Reading a nanobody interface, one mutant at a time

The target is an EthD domain-containing protein from Mycosphaerellales, and the binder is a nanobody. No binding has been measured here: the structures and the outcomes alike are computed.

Target sequence: MVYQFMVFAPRKAGITHEYFKQRYERHMQMIEGLCKGAEPLSHTRFYPIHDSNTDKPVLLAGEPGENDYSTIVLMEFQDEAAFQRFYQSLLTEEANDKILADEAGFWERKGMKAFAVESCKTWGS
Starting nanobody sequence: DVQLQESGGGLVQAGGSLRLSCAASGSISKMPFNGWWRQAPGKEREFVARITTGGNTKLADSVKGRFTISIDSAENTLALQMNRLKPEDTAVYYCFARDFFAYWGQGTQVTVSS

A model of the two together, with the target as the first chain:
């Protein structure tokens, strides 16, 4: 059974959405090197489209508000054991030090949410 | 979710000492990494010190020999002992705990006067 994990993350205060996106994409290059041999099946970043004047997400529905996310991430693993190997690959002293240093520039834990999820599909392949 | 609260900040003269503490809502010894970062006005947040569950420590070069990080498992607290403080140590100090995600405290102000 595929193990799916979603993260909903706001950006650090005082940076633009575009800067956050650029930093996160660079961050993923570092992560790829650190987790070699334990990679997920996929790691997809969904960046909500933002209004260039307000730097707020363009909402198709709902109210603008407290938990404006700059990214939604879907990670997929073959199973929970594969997730645990990925998780452990990022908890070495070297990995921790590098990841935390990089995240401090764009990521803020306040308001982040993470879920293990199940997916069900009606249309599509 | 882990909640963290710093204490022990304040105003101190250069050459003085302060001890920061960080209390956690969960068991601090179960988090693989615990530590301290700081942010001076107009600067990015910077690394100060961290300690692993196994007791291995790392300190920023700018604080080596002056700062000591420790965990008190009985009190469930993370501590940062800061000696021979300098004006450039003036910052808001944040404790963190990390497993897959980092959790941060609200910060405590340390001000070192010349």
């Amino acid at each position: 059974m595929v193990y799916q994990f979603m993260v909903f993350a706001p950006r650090k205060a005082g940076i633009t959405h575009e800067y956050f996106k650029q930093r996160y994409e660079r961050h993923m290059q570092m992560i790829e090197g650190l987790c070699k041999g334990a990679e997920p099946l996929s790691h997809t970043r969904f960046y909500p489209i933002h209004d260039s004047n307000t730097d707020k997400p363009v909402l198709l529905a709902g109210e603008p508000g407290e938990n404006d996310y700059s990214t939604i991430v879907l990670m997929e693993f073959q199973d929970e054991a594969a997730f645990q190997r990925f998780y452990q690959s990022l908890l070495t002293e070297e990995a921790n030090d590098k990841i935390l240093a990089d995240e401090a520039g764009f990521w803020e834990r306040k308001g982040m949410k993470a879920f293990a999820v199940e997916s069900c599909k009606t249309w599509g392949s | 979710d882990v909640q963290l609260q710093e204490s022990g900040g304040g105003l101190v003269q250069a050459g003085g000492s302060l001890r920061l503490s960080c209390a956690a809502s969960g068991s601090i010894s179960k988090m693989p990494f615990n530590g301290w970062w700081r942010q001076a006005p107009g600067k990015e947040r910077e690394f100060v010190a961290r300690i692993t569950t196994g007791g291995n420590t790392k300190l920023a070069d700018s604080v080596k020999g002056r700062f000591t990080i420790s965990i008190d498992s009985a009190e469930n607290t993370l501590a940062l002992q800061m000696n021979r403080l300098k004006p450039e140590d003036t910052a808001v100090y944040y404790c963190f705990a990390r497993d897959f995600f980092a959790y941060w405290g609200q910060g405590t102000q340390v001000t070192v006067s010349s």

Residues are numbered sequentially along each chain, not by an antibody scheme. The site on the target is mostly helical. It mixes greasy residues (F83, Y87, L90, L91, L100, A101, A104) with polar N96 and acidic E93 and D97, while basic K12 and R109 lie in loops. The nanobody meets it with CDR1 (around 31–33), CDR2 (around 50–58), CDR3 (around 96–103) and some framework residues. Each mutant below is compared with the working design, the best one so far.

Rate N56R + F100K: helps, hurts, or neutral?
Result: Helps; predicted binding is plainly better, and both substitutions are carried forward. In CDR2, N56 hydrogen-bonds to target E93, whereas R56 forms a salt bridge with it and lies against it. In CDR3, F100 touches target F86 and Y87, and K100 rests on F83 and Y87 instead. The new charge pairing with E93 is a likely contributor, but the two changes are not separated.

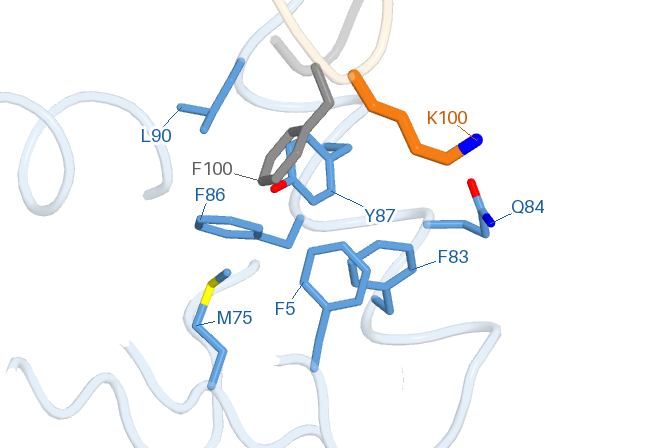
Close-up of F100K, with the old side chain gray, the new one orange, and target residues including F83, F86 and Y87 blue. Only one of the repeated predictions is pictured each time, with dashes for its possible hydrogen bonds; the discussion ignores those that don't recur across predictions.

Does R98S + K100Y reduce the binder's affinity for the target?
Result: Yes, predicted affinity seems to decrease, and by a lot; the working design stays. In CDR3, R98 hydrogen-bonds to target N96 and to the backbone of L90, and also touches L100. K100 lies on F83 and Y87. The mutant has no reliable predicted placement, so its new contacts cannot be read. Serine is probably too short to replace R98's reach, though K100Y may share the blame.

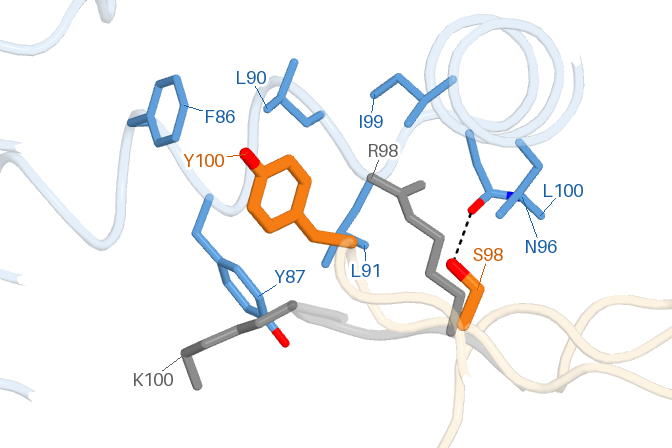
Close-up of K100Y and R98S near target Y87, L90, N96 and L100.

Answer with up, down, or flat: how does the K100L + A102T variant affect binding?
Result: Down, by prediction, and plainly so; neither substitution is kept. Both sit in CDR3. L100 still covers target F83 and Y87, as K100 does. A102 only grazes the target, while T102 rests on L100 and makes a backbone hydrogen bond to R109. Binder W37 also gains contact with A104. Against these gains, R98 loses its hydrogen bond to the backbone of L90 and its packing against N96, which may outweigh them.

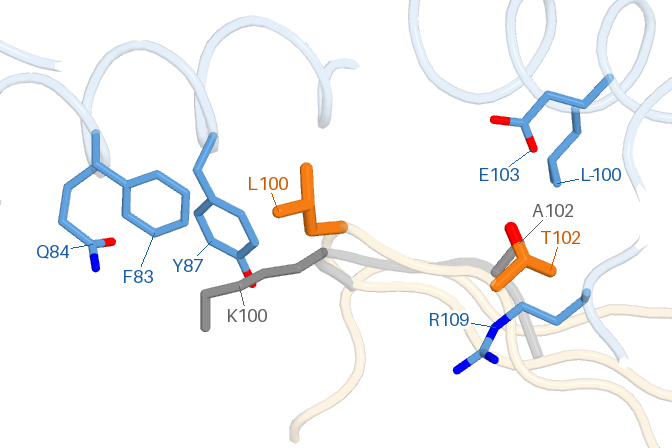
Close-up of K100L and A102T near target F83, Y87, L100 and R109.

Which better describes the R50N variant: a stronger binder than the working design, or a weaker one?
Result: A weaker one, by a large predicted margin, so R50 remains. This CDR2 arginine forms salt bridges with target E93 and D97. With N50 the model finds no dependable pose. Asparagine is neutral and cannot form those salt bridges, which probably explains the drop, as this is the only change.

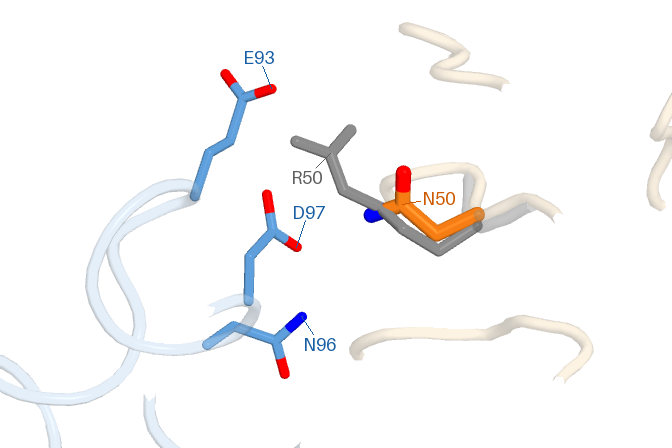
Close-up of R50N, laid onto the earlier design's pose, near target E93, N96 and D97.

Gain, loss or no change from F33M + R98M + D99M?
Result: Loss, and a large one in the predictions; the working design is unchanged. F33 in CDR1 covers target L91, T92, E93 and N96. R98 supplies the hydrogen bonds to N96 and the L90 backbone, while D99, also in CDR3, makes only slight contact with L91. No trustworthy pose emerges for the mutant. Methionine cannot replace R98's charge or hydrogen bonds, a plausible reason, but three changes came together.

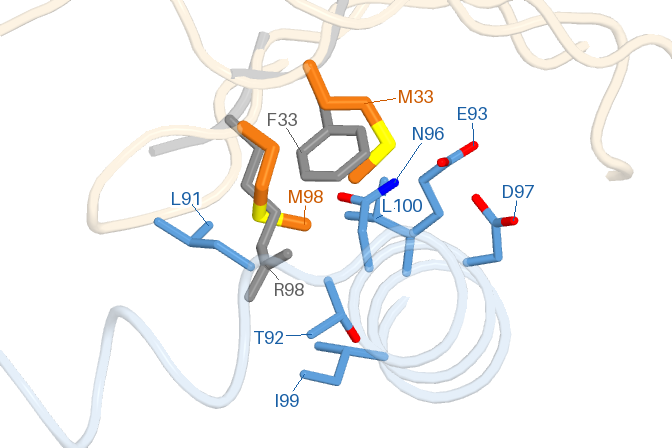
Close-up of R98M and F33M, laid onto the earlier design's pose, near target L91, E93, N96 and L100.

Rate F33D: helps, hurts, or neutral?
Result: Hurts, severely by prediction, and F33 is retained. The aromatic ring in CDR1 sits on target L91, T92, E93 and N96. D33 leaves the model without a confident arrangement. Aspartate is small and negative, so it likely gives up the greasy contact and adds a charge that E93 would repel.

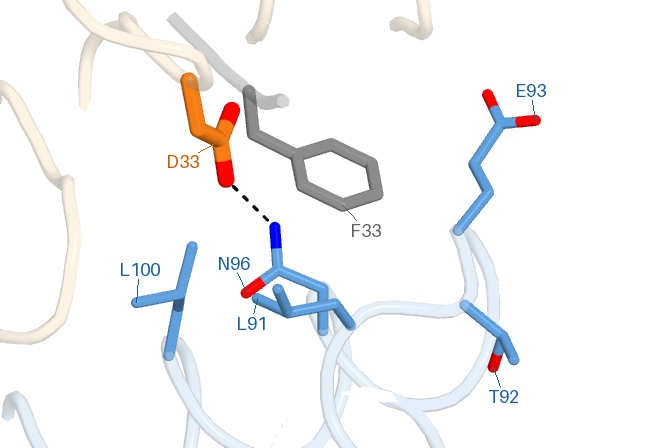
Close-up of F33D near target L91, T92, E93 and N96.

Does R50E + F101Y reduce the binder's affinity for the target?
Result: Yes, affinity seems to decrease sharply in the predictions; the mutant is set aside. R50 pairs with target E93 and D97, and F101 in CDR3 touches F5, M112 and A114. Neither new side chain can be placed reliably. E50 would put a negative charge where two acids wait, a probable cause, although the part played by F101Y is unknown.

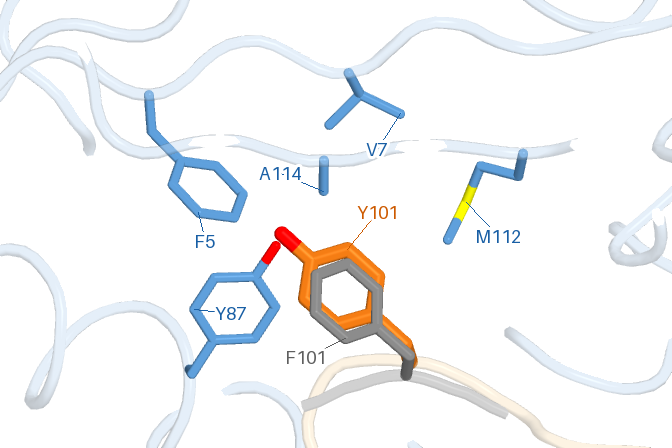
Close-up of F101Y, laid onto the earlier design's pose, near target F5, Y87, M112 and A114.

Answer with up, down, or flat: how does the R56H variant affect binding?
Result: Flat; predicted binding is about the same, and R56 stays in the working design. In CDR2, R56 has a salt bridge with target E93, while H56 hydrogen-bonds to it and still lies against it. Elsewhere, W37 gains contact with A104, and binder E44 forms a salt bridge with target K12. Histidine's polar ring probably satisfies E93 well enough.

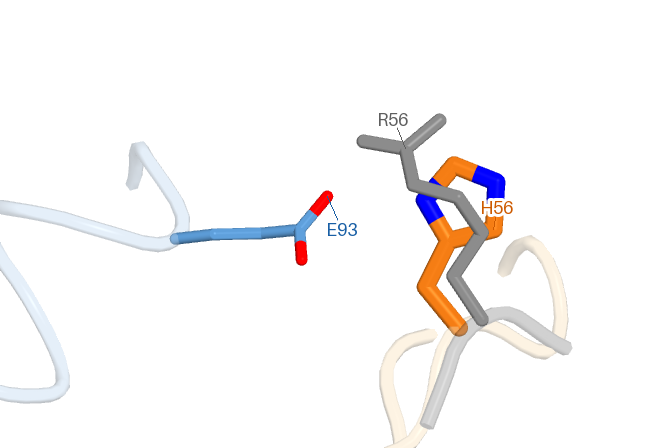
Close-up of R56H beside target E93.

Which better describes the P32L + F33W + R98N variant: a stronger binder than the working design, or a weaker one?
Result: A weaker one, far weaker by prediction, and nothing is carried forward. In CDR1, P32 touches target L91 and F33 covers L91, T92, E93 and N96. In CDR3, R98 bonds to N96 and the L90 backbone. The mutant's pose is too uncertain to yield contacts. N98 is polar but shorter and uncharged, so it may not do R98's job; the CDR1 changes could also contribute.

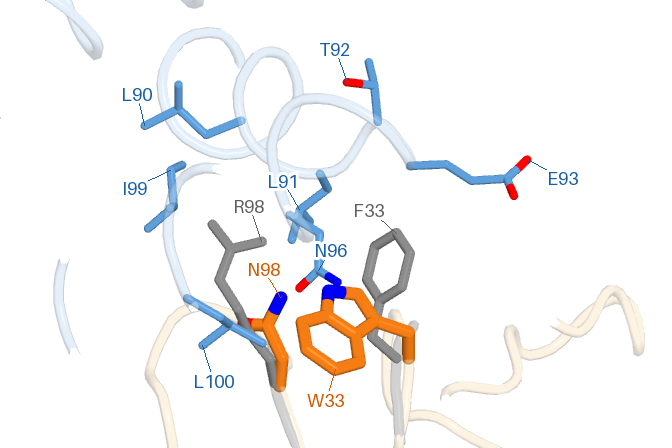
Close-up of F33W and R98N, laid onto the earlier design's pose, near target L91, E93, N96 and L100.

Gain, loss or no change from R56K + F96L + D99W?
Result: Loss, again large in the predictions, leaving the working design as it was. R56 pairs with target E93, F96 in CDR3 rests on L100, and D99 lightly meets L91. No credible pose comes back for the mutant. K56 keeps the positive charge, so suspicion falls more on F96L, which loses a ring, or on the bulky W99, but the trial cannot separate them.

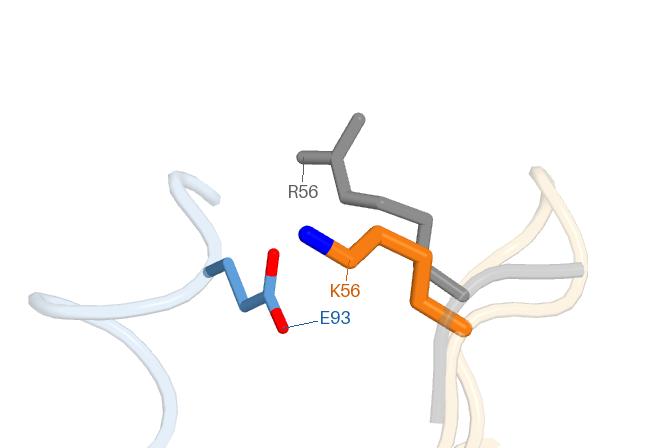
Close-up of R56K beside target E93.

Rate M31F + P32A + A102T: helps, hurts, or neutral?
Result: Helps; predicted binding is plainly better, and all three join the working design. In CDR1, neither M31 nor F31 has a steady target contact, and A32 keeps P32's contact with L91. In CDR3, T102 rests on L100, which A102 only grazed. W37 also reaches A104, and R98 adds contact with L91. These extra contacts may help, but no single substitution can claim the gain.

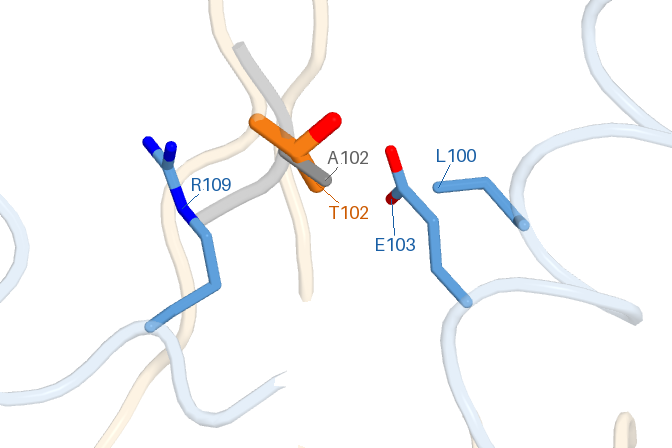
Close-up of A102T near target L100, E103 and R109.

Does R98V reduce the binder's affinity for the target?
Result: Yes, affinity seems to decrease greatly by prediction, so R98 is kept. The arginine bonds to target N96 and the L90 backbone while touching L91 and L100. V98 yields no pose worth trusting. Valine's side chain cannot hydrogen-bond, which likely accounts for the fall, since nothing else changes.

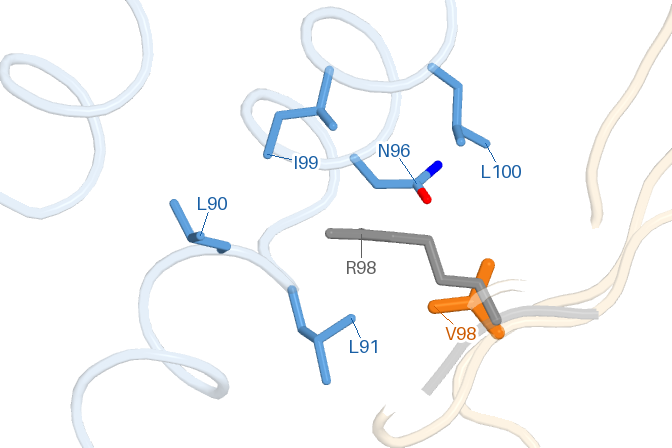
Close-up of R98V, laid onto the earlier design's pose, near target L90, L91, N96 and L100.

Answer with up, down, or flat: how does the R98L variant affect binding?
Result: Down, with another large predicted drop; the working design holds. L98 replaces the same hydrogen-bonding arginine, and again the model settles on no firm pose. Leucine is bigger than valine but equally unable to hydrogen-bond, which suggests that greasy bulk alone does not suit this spot beside N96.

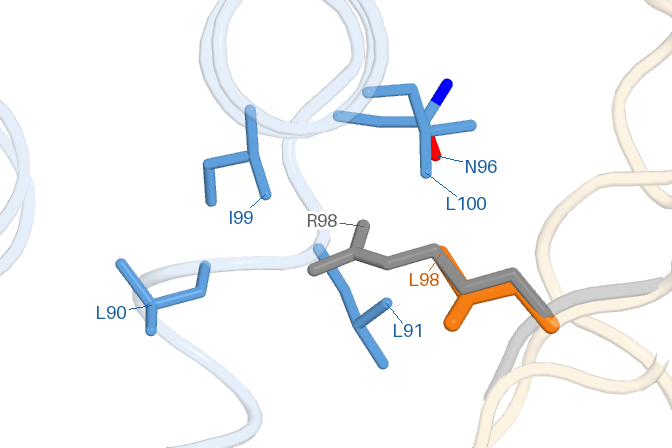
Close-up of R98L, laid onto the earlier design's pose, near target L90, L91, N96 and L100.

Which better describes the T53K variant: a stronger binder than the working design, or a weaker one?
Result: A stronger binder, plainly so by prediction, and K53 is carried forward. Yet neither T53 nor K53, in CDR2, has a steady contact with the target, so the contacts do not explain the gain. A general attraction between the added positive charge and the acidic site is possible, but unproven.

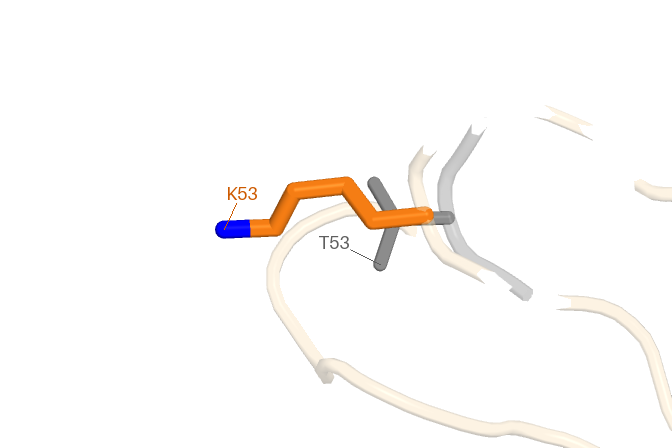
Close-up of T53K, with no target residue close enough to be drawn.

Gain, loss or no change from A32G + R50W + F96W?
Result: Loss, and a large one as modelled; none of the three is adopted. A32 touches target L91, R50 pairs with E93 and D97, and F96 rests on L100. The mutant has no secure predicted pose. Tryptophan at 50 gives up the positive charge facing two acids, the likeliest fault, though A32G and F96W are not cleared.

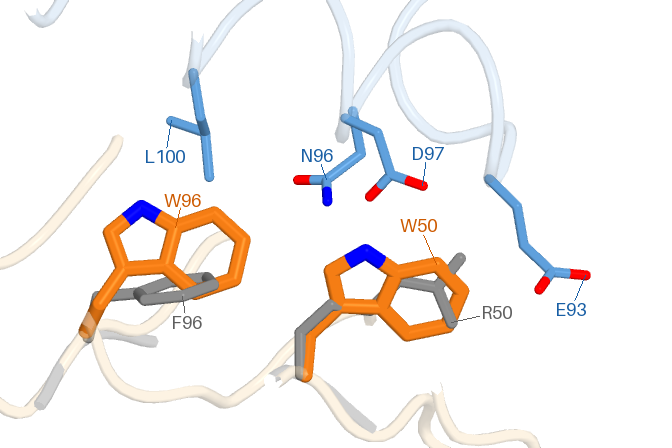
Close-up of R50W and F96W, laid onto the earlier design's pose, near target E93, N96, D97 and L100.

Rate F33Y + R56I + K100A: helps, hurts, or neutral?
Result: Hurts, badly by prediction, and the working design stands. Here the new contacts can be read. Y33 still covers target L91, E93 and N96 and adds a hydrogen bond to the backbone of L91, T92 or E93. A100 still meets F83 and Y87. I56, however, only skims E93, having lost R56's salt bridge. That loss may matter, but the contacts do not fully explain so large a drop.

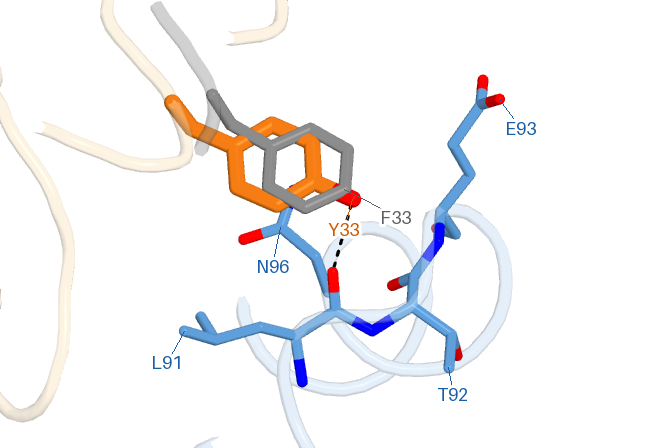
Close-up of F33Y near target L91, T92, E93 and N96.

Does R50M + K58F + K100L reduce the binder's affinity for the target?
Result: Yes, affinity seems to decrease strongly in the predictions, and the working design is untouched. R50 pairs with target E93 and D97, K58 in CDR2 pairs with D97, and K100 covers F83 and Y87. No pose can be relied on for the mutant. Removing two positive charges that face acids is the probable cause, with K100L's share unclear.

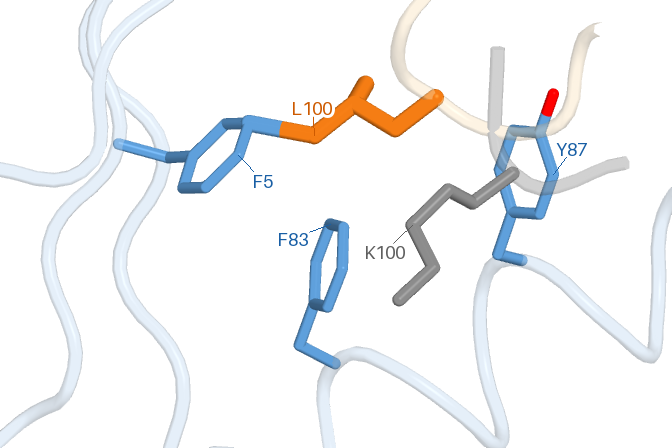
Close-up of K100L near target F5, F83 and Y87.

The best design overall is therefore the working design that contains M31F, P32A, T53K, N56R, F100K and A102T. It is predicted to bind far better than the start, with moderate confidence in its interface.

Final nanobody sequence: DVQLQESGGGLVQAGGSLRLSCAASGSISKFAFNGWWRQAPGKEREFVARITKGGRTKLADSVKGRFTISIDSAENTLALQMNRLKPEDTAVYYCFARDKFTYWGQGTQVTVSS

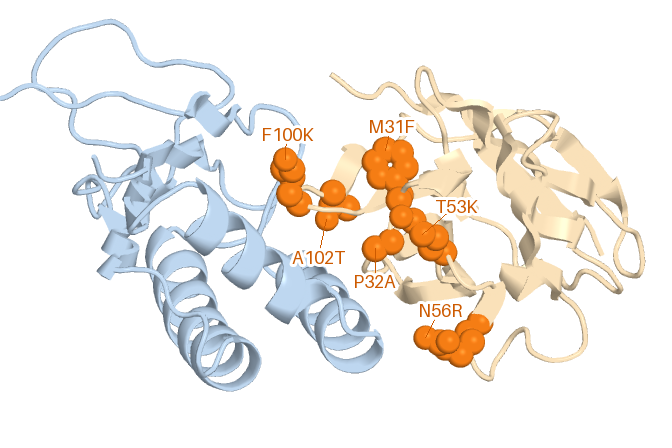
The whole final complex, with the target pale blue, the binder pale orange, and the side chains that differ from the start shown as orange spheres.

What does this target want from a binder? The predictions favor positive charge facing the acids E93 and D97. R50 is the clearest case: losing it alone is costly, and every mutant that changes it falls far. K58 probably plays a similar part, though it was only changed alongside R50. Position 56 is more tolerant, since arginine and histidine score alike, but it should stay polar enough to engage E93. K53 helps without a visible contact.

Position 98 needs arginine, for its hydrogen bonds to N96 and the L90 backbone; valine or leucine alone fails there. Position 33 favors phenylalanine over L91 and its neighbors. Aspartate fails there alone, while methionine, tryptophan and tyrosine were tried only in company. F96 against L100 is best left alone, with the same caution. Lysine suits position 100 so far, though its rivals were never tested singly. Small A32 and T102 fit the best design, but their separate worth is unknown.

Above all, avoid negative charge near E93 and D97, and avoid trading R50 or R98 for neutral side chains.